# Side-chain swaps in an antibody Fv against an excisionase family protein

The target is an excisionase family DNA binding protein from Pseudomonadota: MGTLVTVDINGAADMMKVHPKTILDLIRDGVLPAARIGRAYVLLSKDVLDYVQQQITNQTAERLAIQGRQIRPPDKRPRRTRRSPPNL

The starting antibody Fv, with VH and VL each numbered sequentially: VH: QVQLVQSGAEVKKPGASVKVSCKGSGYSIANDSIHWVRQAPGQRLEWIGEIDTESGITYYNQKFKGRVTLTVDISASTAYMELSSLRSEDTAVYYCARFLPRFIPRDQQEVWGQGTLVTVSS VL: DVVMTQSPLSLPVTPGEPASISCRSSQSLVNIFGKNSLNWYLQKPGQSPQLLIYGASNRASGVPDRFSGSGSGTDFTLKISRVEAEDVGVYYCMQNLELPYTFGQGTKVEIK

In silico complex, binder last:
């Protein structure tokens, strides 16, 4: 792909699996870059995919952080003066 | 300061159309999203639709599909809602509003028009 | 459509006492940013609705701090820590997660 393929609101909505209204709101809120050329909003497919990648990365990290808080292994080993290492 | 000023009350017969205006005062609506909401007497608020004033893109509550048309005249800083094939159940106060941004709130106030009573009676 | 259900529908209060209003949605209101797509409005007698709370818990500009919102997912609460005479009116929750945007039935708060 490496090219600057353009999409309209419906194309971006298909790429993101959301309603086209969500795309319009993301444009208006300044989240997705777009331009008006003629009557329509035009987006670069790269920018849409970059946003999707950002969401994948952020939500995966948050999911893992939540799991770590919920199932963090207890560190119940006593804090003691360190014994001589086992020969080992 | 920033206001939305609506046209006056209307009395219509069933089957007619009504066009309510919503003028931005103290600002231009040129880069905005104008929503329309109605409230029948003693009933809950009901979202009708919205228009993106920059592009003219509209979204409608499917309940009103085919009967409602939202438009904007940027030079007059005025949005319009036209409702056709009126029925007695369309008797309501009709509001226009500028909602806060949906996802990234800004330091703005949400603005509502004063409301326009539309009465449909035979 | 997302159904928004409020309780109670009528809430007589004594000035100075707290008030609490519940709103439940027929589906989760969590948006793509993990935020709740839930607003609270007050419609005072004879006036247009005014926004009190957006995103379930954020007070709109100019709203007194006696108003607070909480909850997540499908269950939300508006609290008024000490009701004042000017707080009378009908309170509505609204979802803006998906079209059509929908409102609750309203909760009429009045001074007894």
């Amino acid at each position: 792909m490496g090219t600057l393929v353009t999409v309209d609101i419906n194309g971006a909505a298909d790429m993101m699996k959301v309603h086209p209204k969500t795309i319009l709101d993301l444009i208006r809120d300044g989240v997705l870059p777009a331009a008006r050329i003629g009557r329509a909003y035009v987006l670069l497919s790269k920018d849409v995919l970059d946003y999707v990648q950002q969401q994948i990365t952020n939500q995966t990290a948050e999911r893992l952080a939540i799991q770590g808080r919920q199932i963090r292994p207890p560190d119940k080993r006593p804090r003691r003066t360190r014994r001589s290492p086992p020969n080992l | 300061q920033v206001q939305l000023v609506q046209s006056g009350a209307e009395v219509k017969k069933p089957g007619a159309s009504v066009k309510v205006s919503c003028k931005g005062s103290g600002y231009s609506i040129a880069n905005d999203s104008i929503h329309w909401v109605r409230q029948a007497p003693g009933q809950r608020l009901e979202w009708i639709g919205e228009i993106d004033t920059e592009s003219g893109i509209t979204y409608y509550n499917q309940k009103f599909k085919g009967r409602v048309t939202l438009t904007v005249d940027i030079s007059a800083s005025t949005a319009y809602m036209e409702l056709s094939s009126l029925r007695s159940e369309d008797t309501a106060v009709y509001y226009c509003a500028r909602f806060l941004p949906r996802f990234i709130p800004r330091d703005q106030q949400e603005v509502w028009g004063q409301g326009t009573l539309v009465t449909v009676s035979s | 459509d997302v159904v928004m259900t409020q309780s109670p529908l009528s809430l007589p209060v004594t000035p100075g006492e707290p008030a609490s209003i519940s709103c439940r949605s027929s589906q989760s209101l969590v948006n793509i940013f993990g935020k709740n797509s839930l607003n609270w409005y007050l419609q005072k007698p004879g006036q247009s609705p005014q926004l009190l709370i957006y995103g379930a818990s954020n007070r709109a500009s100019g709203v007194p701090d006696r108003f607070s919102g909480s909850g997540s997912g499908t269950d939300f609460t508006l609290k008024i820590s000490r009701v004042e005479a000017e707080d009378v009116g009908v309170y509505y929750c609204m979802q803006n997660l998906e079209l059509p945007y929908t409102f609750g039935q309203g909760t009429k708060v009045e001074i007894k």

Every structure and binding outcome described here is a computed prediction rather than a measurement.

Trial 1 makes the swaps E50L and Y59D in VH, and the variant underperforms the starting design in silico. Originally, VH Glu50 forms a salt bridge with target Lys21, while VH Tyr59 lies against target His19, Lys21 and Leu24 and hydrogen bonds to the lysine's backbone. The variant cannot be placed reliably on the target. Losing both a charge partner and an aromatic ring around Lys21 is a plausible cause. The starting design remains the parent sequence.

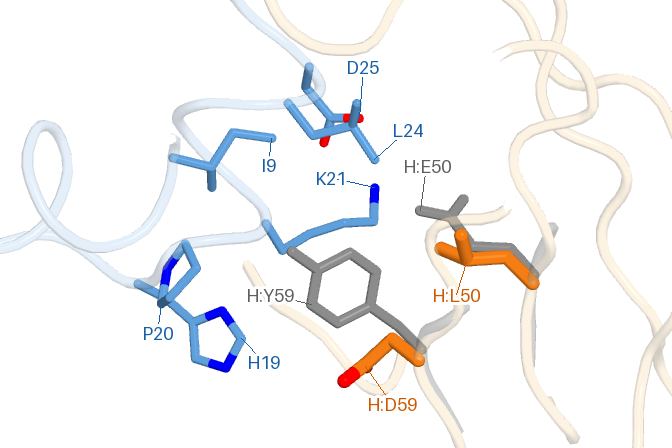
VH Y59D and E50L laid onto the earlier pose, with old side chains gray, new ones orange, and target residues including His19, Lys21 and Leu24 blue. These views use one predicted model apiece and draw its polar contacts as dashes; a bond that most other predictions lack is treated as absent in the text.

Trial 2 pairs VH I104R with VL E98Q and outperforms the parent sequence in silico. VH Ile104 touches target Asp29 and Val31 and makes a backbone hydrogen bond to Asp29, whereas the arginine keeps only the Val31 contact. VL position 98 has no lasting contact before or after. The contacts do not explain the gain, though added positive charge may suit this acidic patch of the target. Both swaps carry forward.

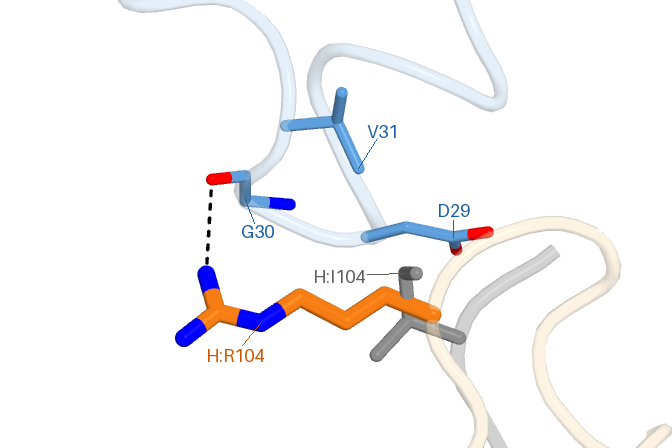
VH I104R beside target Asp29, Gly30 and Val31.

With VH D52T and R102S, trial 3 underperforms by a wide margin in silico. In the parent sequence, VH Asp52 forms a salt bridge with target Arg28, and VH Arg102 forms another with target Asp25. Short, neutral side chains can replace neither charge, and no trustworthy pose emerges. One or both of these pairings probably anchors the Fv to the target helix.

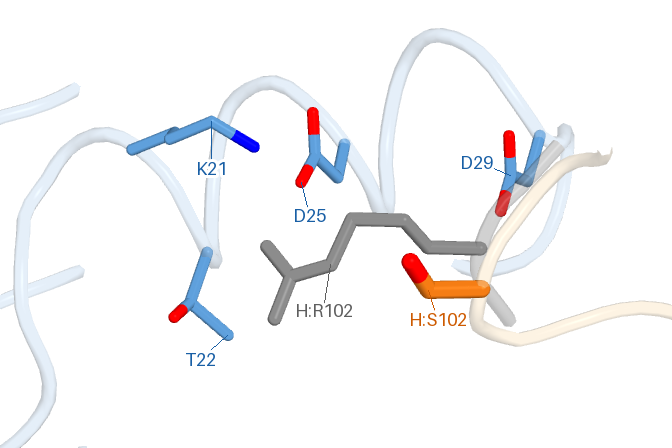
VH R102S with target Lys21, Thr22, Asp25 and Asp29.

Trial 4 tries VH E54Q alone and comes out about level in silico. Glutamine keeps the packing and backbone hydrogen bond with target Arg36, but gives up the salt bridge to it and the contacts with target Tyr41. Nearby, VH Ser33 takes over from VH Asn31 in hydrogen bonding to target Arg28. The charge at VH position 54 therefore looks dispensable. The parent sequence keeps its glutamate.

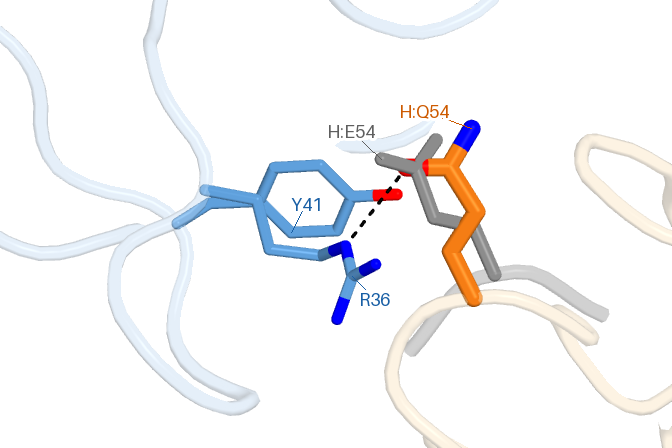
VH E54Q next to target Arg36 and Tyr41.

VH F103Y and VL F33L come together in trial 5, which underperforms in silico. Both phenylalanines rest on target Leu26. The new VH tyrosine retains most of the old contacts but loses target Thr22, while the VL leucine keeps target Tyr51 and no longer reaches Leu26 or Gln55. Thinner coverage of this largely nonpolar patch may be the cost, though neither swap can be blamed alone.

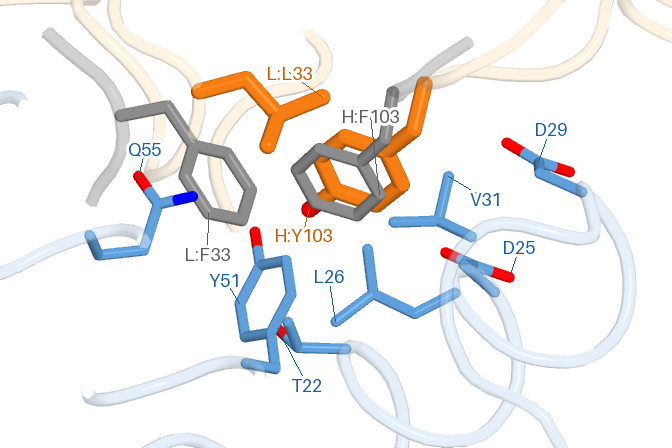
VH F103Y and VL F33L among target Thr22, Leu26, Asp29, Tyr51 and Gln55.

Trial 6 introduces VH Y59E and R104S, and the result greatly underperforms in silico. The swaps remove the ring that covers target His19 and Lys21 and the long side chain that meets target Val31. Glutamate might seem a natural partner for Lys21, but the predicted complex is too uncertain to show any such pairing. Lost packing and a more negative binder could both contribute.

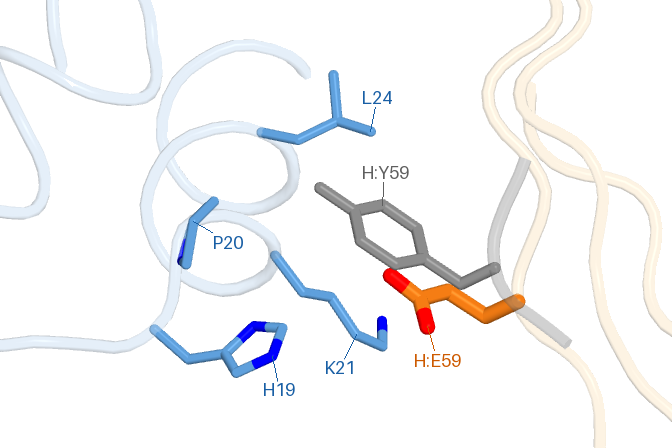
VH Y59E near target His19, Pro20, Lys21 and Leu24.

In trial 7, VH R102G plus VL F33L underperforms the parent sequence in silico. Glycine preserves the backbone hydrogen bond to target Asp29, which needs no side chain, but the salt bridge and packing with target Asp25 disappear. VL Leu33 again touches target Tyr51 while missing Leu26 and Gln55. Either loss could account for the decline.

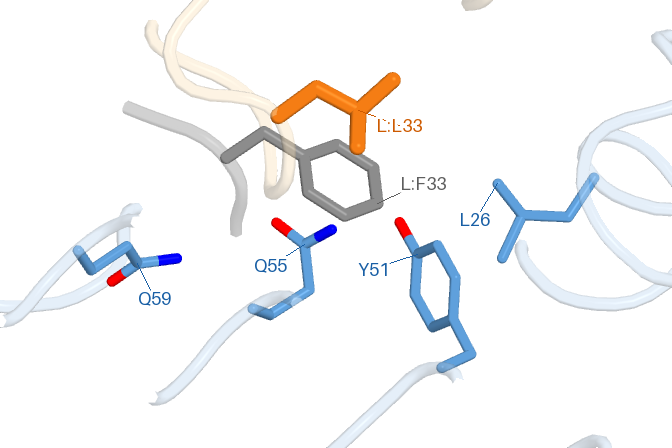
VL F33L with target Leu26, Tyr51, Gln55 and Gln59.

Trial 8 combines VH P101K with VL F33M, a pair that outperforms in silico. The lysine sits against target Asp29, as the proline did. The flexible methionine keeps target Tyr51 and trades Leu26 and Gln55 for Val31. Elsewhere, VH Arg102 gains a hydrogen bond to target Thr22, while bonds to target Arg28 and Tyr41 drop out. Positive charge near Asp29, a freer loop or the methionine's fit could each be helping. Both swaps join the parent sequence.

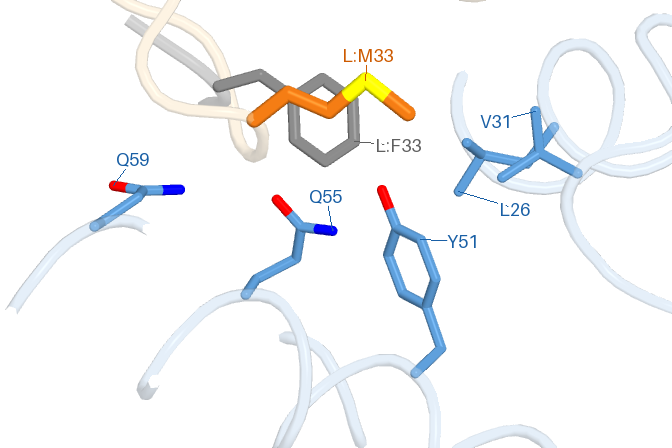
VL F33M amid target Leu26, Val31, Tyr51 and Gln55.

The single swap in trial 9, VL Y101F, underperforms in silico. The tyrosine hydrogen bonds to target Lys21, but phenylalanine lacks the hydroxyl and only grazes that residue. The bond between VH Arg102 and target Thr22 also goes. Since the hydroxyl is the only chemical difference, it appears to matter, probably as a polar partner for the lysine.

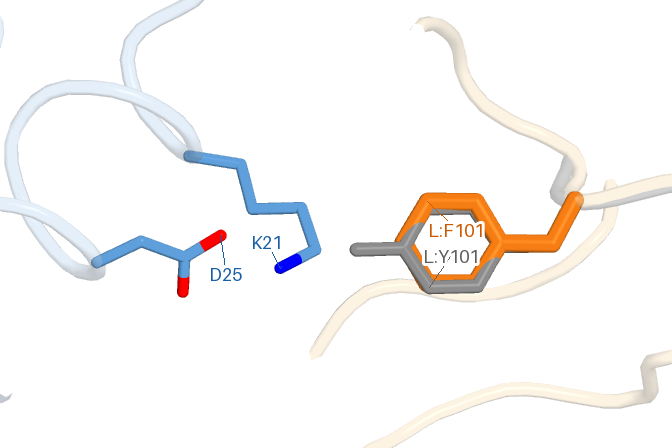
VL Y101F beside target Lys21 and Asp25.

Trial 10 makes VH K101H and R104Y and underperforms heavily in silico. Beforehand, VH Lys101 leans on target Asp29 and VH Arg104 hydrogen bonds to the backbone of target Gly30. Afterward, there is no dependable pose to inspect. Exchanging flexible, positive side chains for mostly neutral rings may spoil both the shape and the charge of this loop.

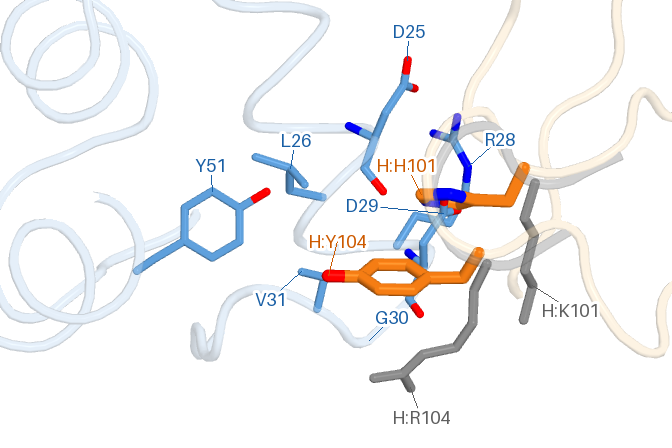
VH R104Y and K101H laid onto the earlier pose, near target Asp29, Gly30 and Val31.

For trial 11, the swaps are VH S33Q and VL G34S, and in silico performance is essentially unchanged. The longer glutamine stays against target Arg28 and adds a hydrogen bond to target Asp25, while VL position 34 loses a faint touch on target Gln59. Other bonds form around target Arg28 and Tyr41, but hydrogen bonds to target Lys21 and Thr22 are lost. Gains and losses may simply cancel, and neither swap is kept.

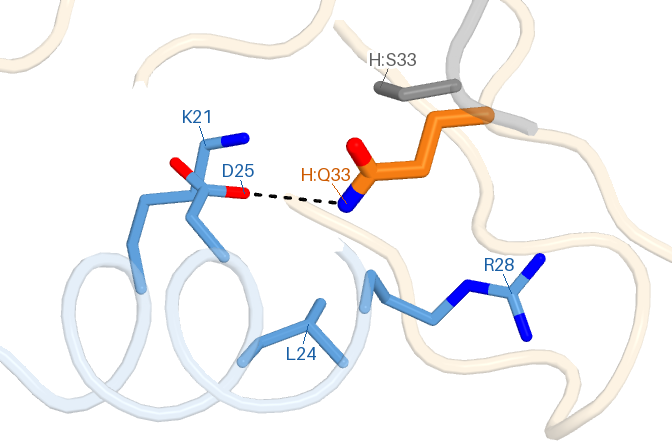
VH S33Q with target Lys21, Leu24, Asp25 and Arg28.

Trial 12, carrying VH D32P and VL I32R, underperforms in silico. VH position 32 only skims target Arg28 in either form. VL Ile32 contacts target Met16 and makes a backbone hydrogen bond to target Gln59, and the arginine gives up both for a bond to the backbone of target Lys17. That looks like a poor exchange, although proline could also be straining its own loop.

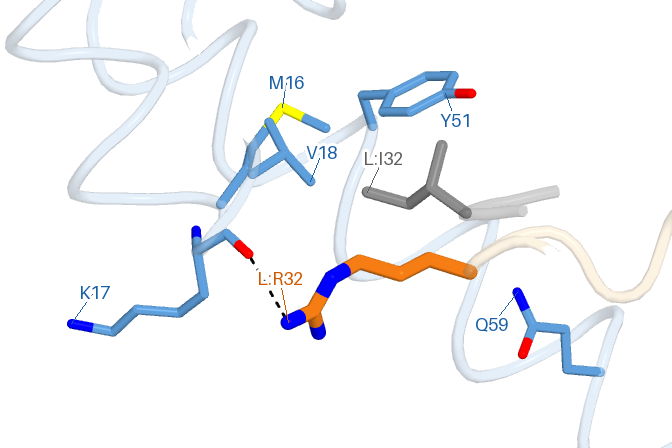
VL I32R near target Met16, Lys17 and Gln59.

VH I57L and Y59L make up trial 13, and this variant underperforms in silico. VH Ile57 spans target Leu24 and Tyr41, whereas leucine hardly reaches Leu24. At VH position 59, leucine holds on to target Lys21 but loses His19. Neighboring VH Asp52 and Ser55 lose packing too. This surface seems to need particular shapes as well as nonpolar character.

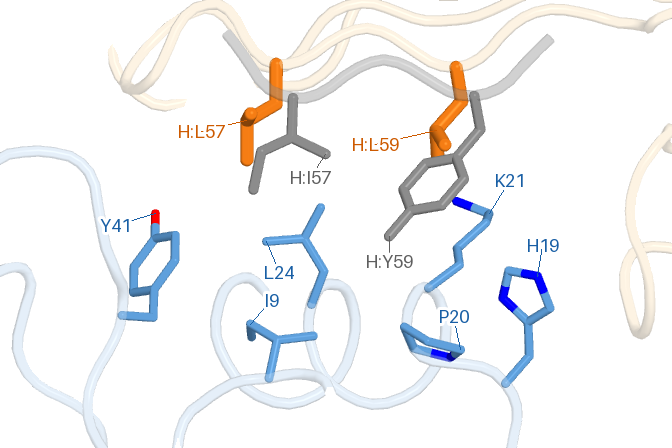
VH Y59L and I57L with target His19, Lys21, Leu24 and Tyr41.

Trial 14 tests VL L99Y, which underperforms the parent sequence in silico. The tyrosine maintains contact with target Lys21 and also reaches Leu88 at the target's C-terminus. Although new polar contacts appear elsewhere, VH Ser33, Asp52 and Ser55 lose their packing against target Arg28, Leu24 and Tyr41, respectively. The larger ring may shift the Fv enough to loosen the VH side.

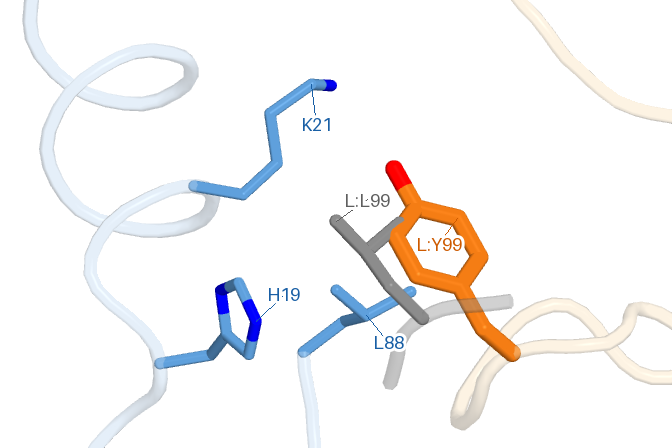
VL L99Y alongside target His19, Lys21 and Leu88.

In trial 15, VL I32T and L99V roughly match the parent sequence in silico. Threonine exchanges contact with target Met16 for a hydrogen bond to target Tyr51 and preserves the backbone bond to target Gln59. Valine still meets target Lys21, and VL Tyr101 now packs there as well. These smaller side chains seem tolerated together, but they are not carried forward.

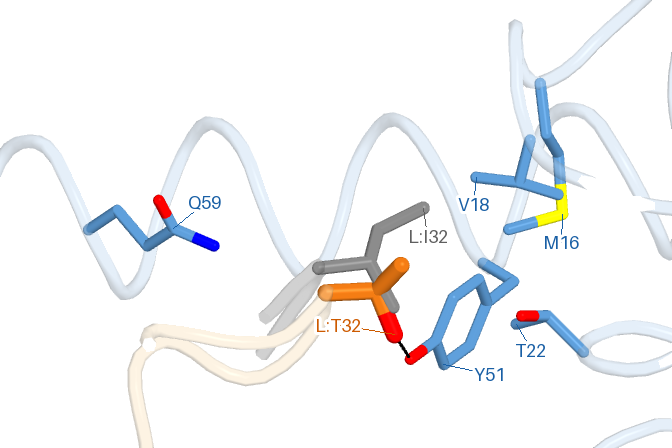
VL I32T with target Met16, Tyr51 and Gln59.

Trial 16 brings in VL M33Y and L99Q, and it underperforms sharply in silico. In the parent sequence, VL Met33 nestles against target Val31 and Tyr51, and VL Leu99 lies along target Lys21. The variant's placement is too uncertain to read new contacts. A rigid ring may fit poorly where methionine can bend, or glutamine may be a poor substitute for leucine's nonpolar surface.

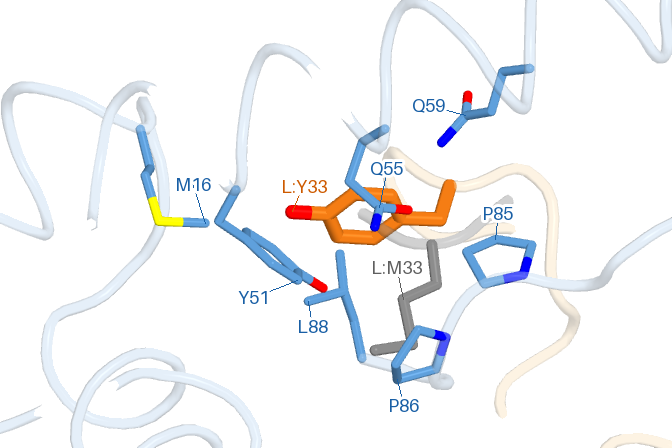
VL M33Y near target Met16, Tyr51, Gln55 and Gln59.

Trial 17 makes the swap VL I32W and outperforms the parent sequence in silico. Where isoleucine touches target Met16, tryptophan spreads across target Thr22, Tyr51 and Gln55 while keeping the backbone hydrogen bond to Gln59. VH Arg104 also gains a bond to the backbone of target Asp29. The gain belongs to this swap alone, plausibly because the broad ring bridges neighboring target helices. It is kept.

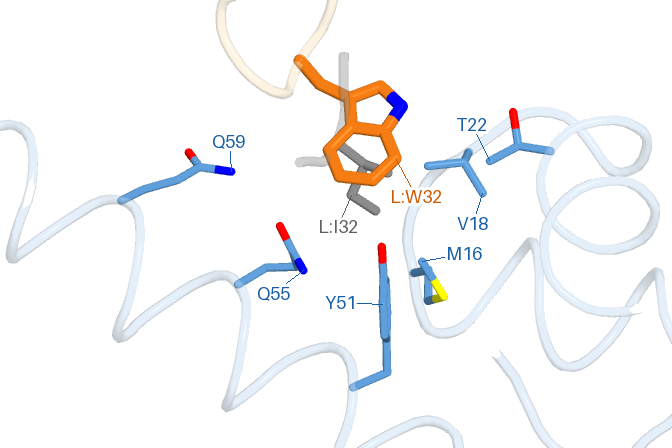
VL I32W among target Met16, Thr22, Tyr51, Gln55 and Gln59.

The best design overall comes from trial 17 and far outperforms the starting design in silico. It carries VH P101K and I104R with VL I32W, F33M and E98Q, and its interface is predicted with confidence.

Its sequence is: VH: QVQLVQSGAEVKKPGASVKVSCKGSGYSIANDSIHWVRQAPGQRLEWIGEIDTESGITYYNQKFKGRVTLTVDISASTAYMELSSLRSEDTAVYYCARFLKRFRPRDQQEVWGQGTLVTVSS VL: DVVMTQSPLSLPVTPGEPASISCRSSQSLVNWMGKNSLNWYLQKPGQSPQLLIYGASNRASGVPDRFSGSGSGTDFTLKISRVEAEDVGVYYCMQNLQLPYTFGQGTKVEIK

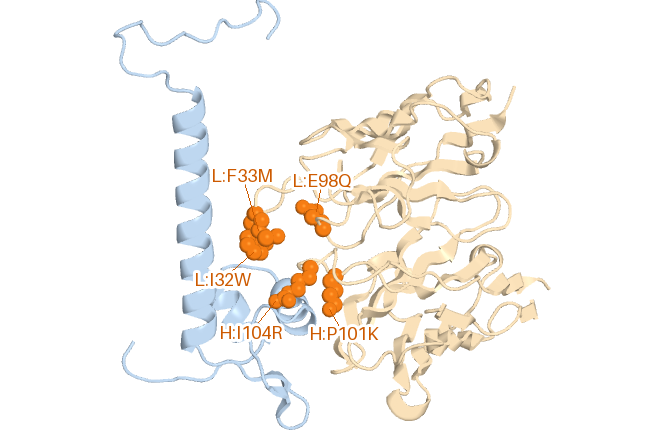
The whole final complex, with the target pale blue, the binder pale orange, and side chains that differ from the start as orange spheres.

The predictions favor a binder that complements the charges along the target helix running through Lys21, Asp25, Arg28 and Asp29. That means acids at VH positions 50 and 52 for Lys21 and Arg28, and arginine at VH 102 for Asp25. Long, positive side chains at VH 101 and 104 appear to suit the region around Asp29. These positions were only changed in pairs, so their individual roles remain inferences.

Around those charges, the predictions favor well-placed rings: VH Tyr59 over target His19 and Lys21, VH Phe103 on target Leu26, VL Tyr101 offering its hydroxyl to Lys21, and VL Trp32 across target Thr22, Tyr51 and Gln55. Single swaps directly support both VL choices. Isoleucine at VH 57, methionine at VL 33 and a modest aliphatic residue at VL 99 complete the preferred set, while VH 54 accepts glutamine about as well as glutamate.

The changes to avoid, by these predictions, are removing the salt bridges to that helix, stripping positive charge from the VH 101 to 104 loop, replacing VH Tyr59 with an acid or leucine, dropping the hydroxyl of VL Tyr101, and putting a bulky ring at VL 99.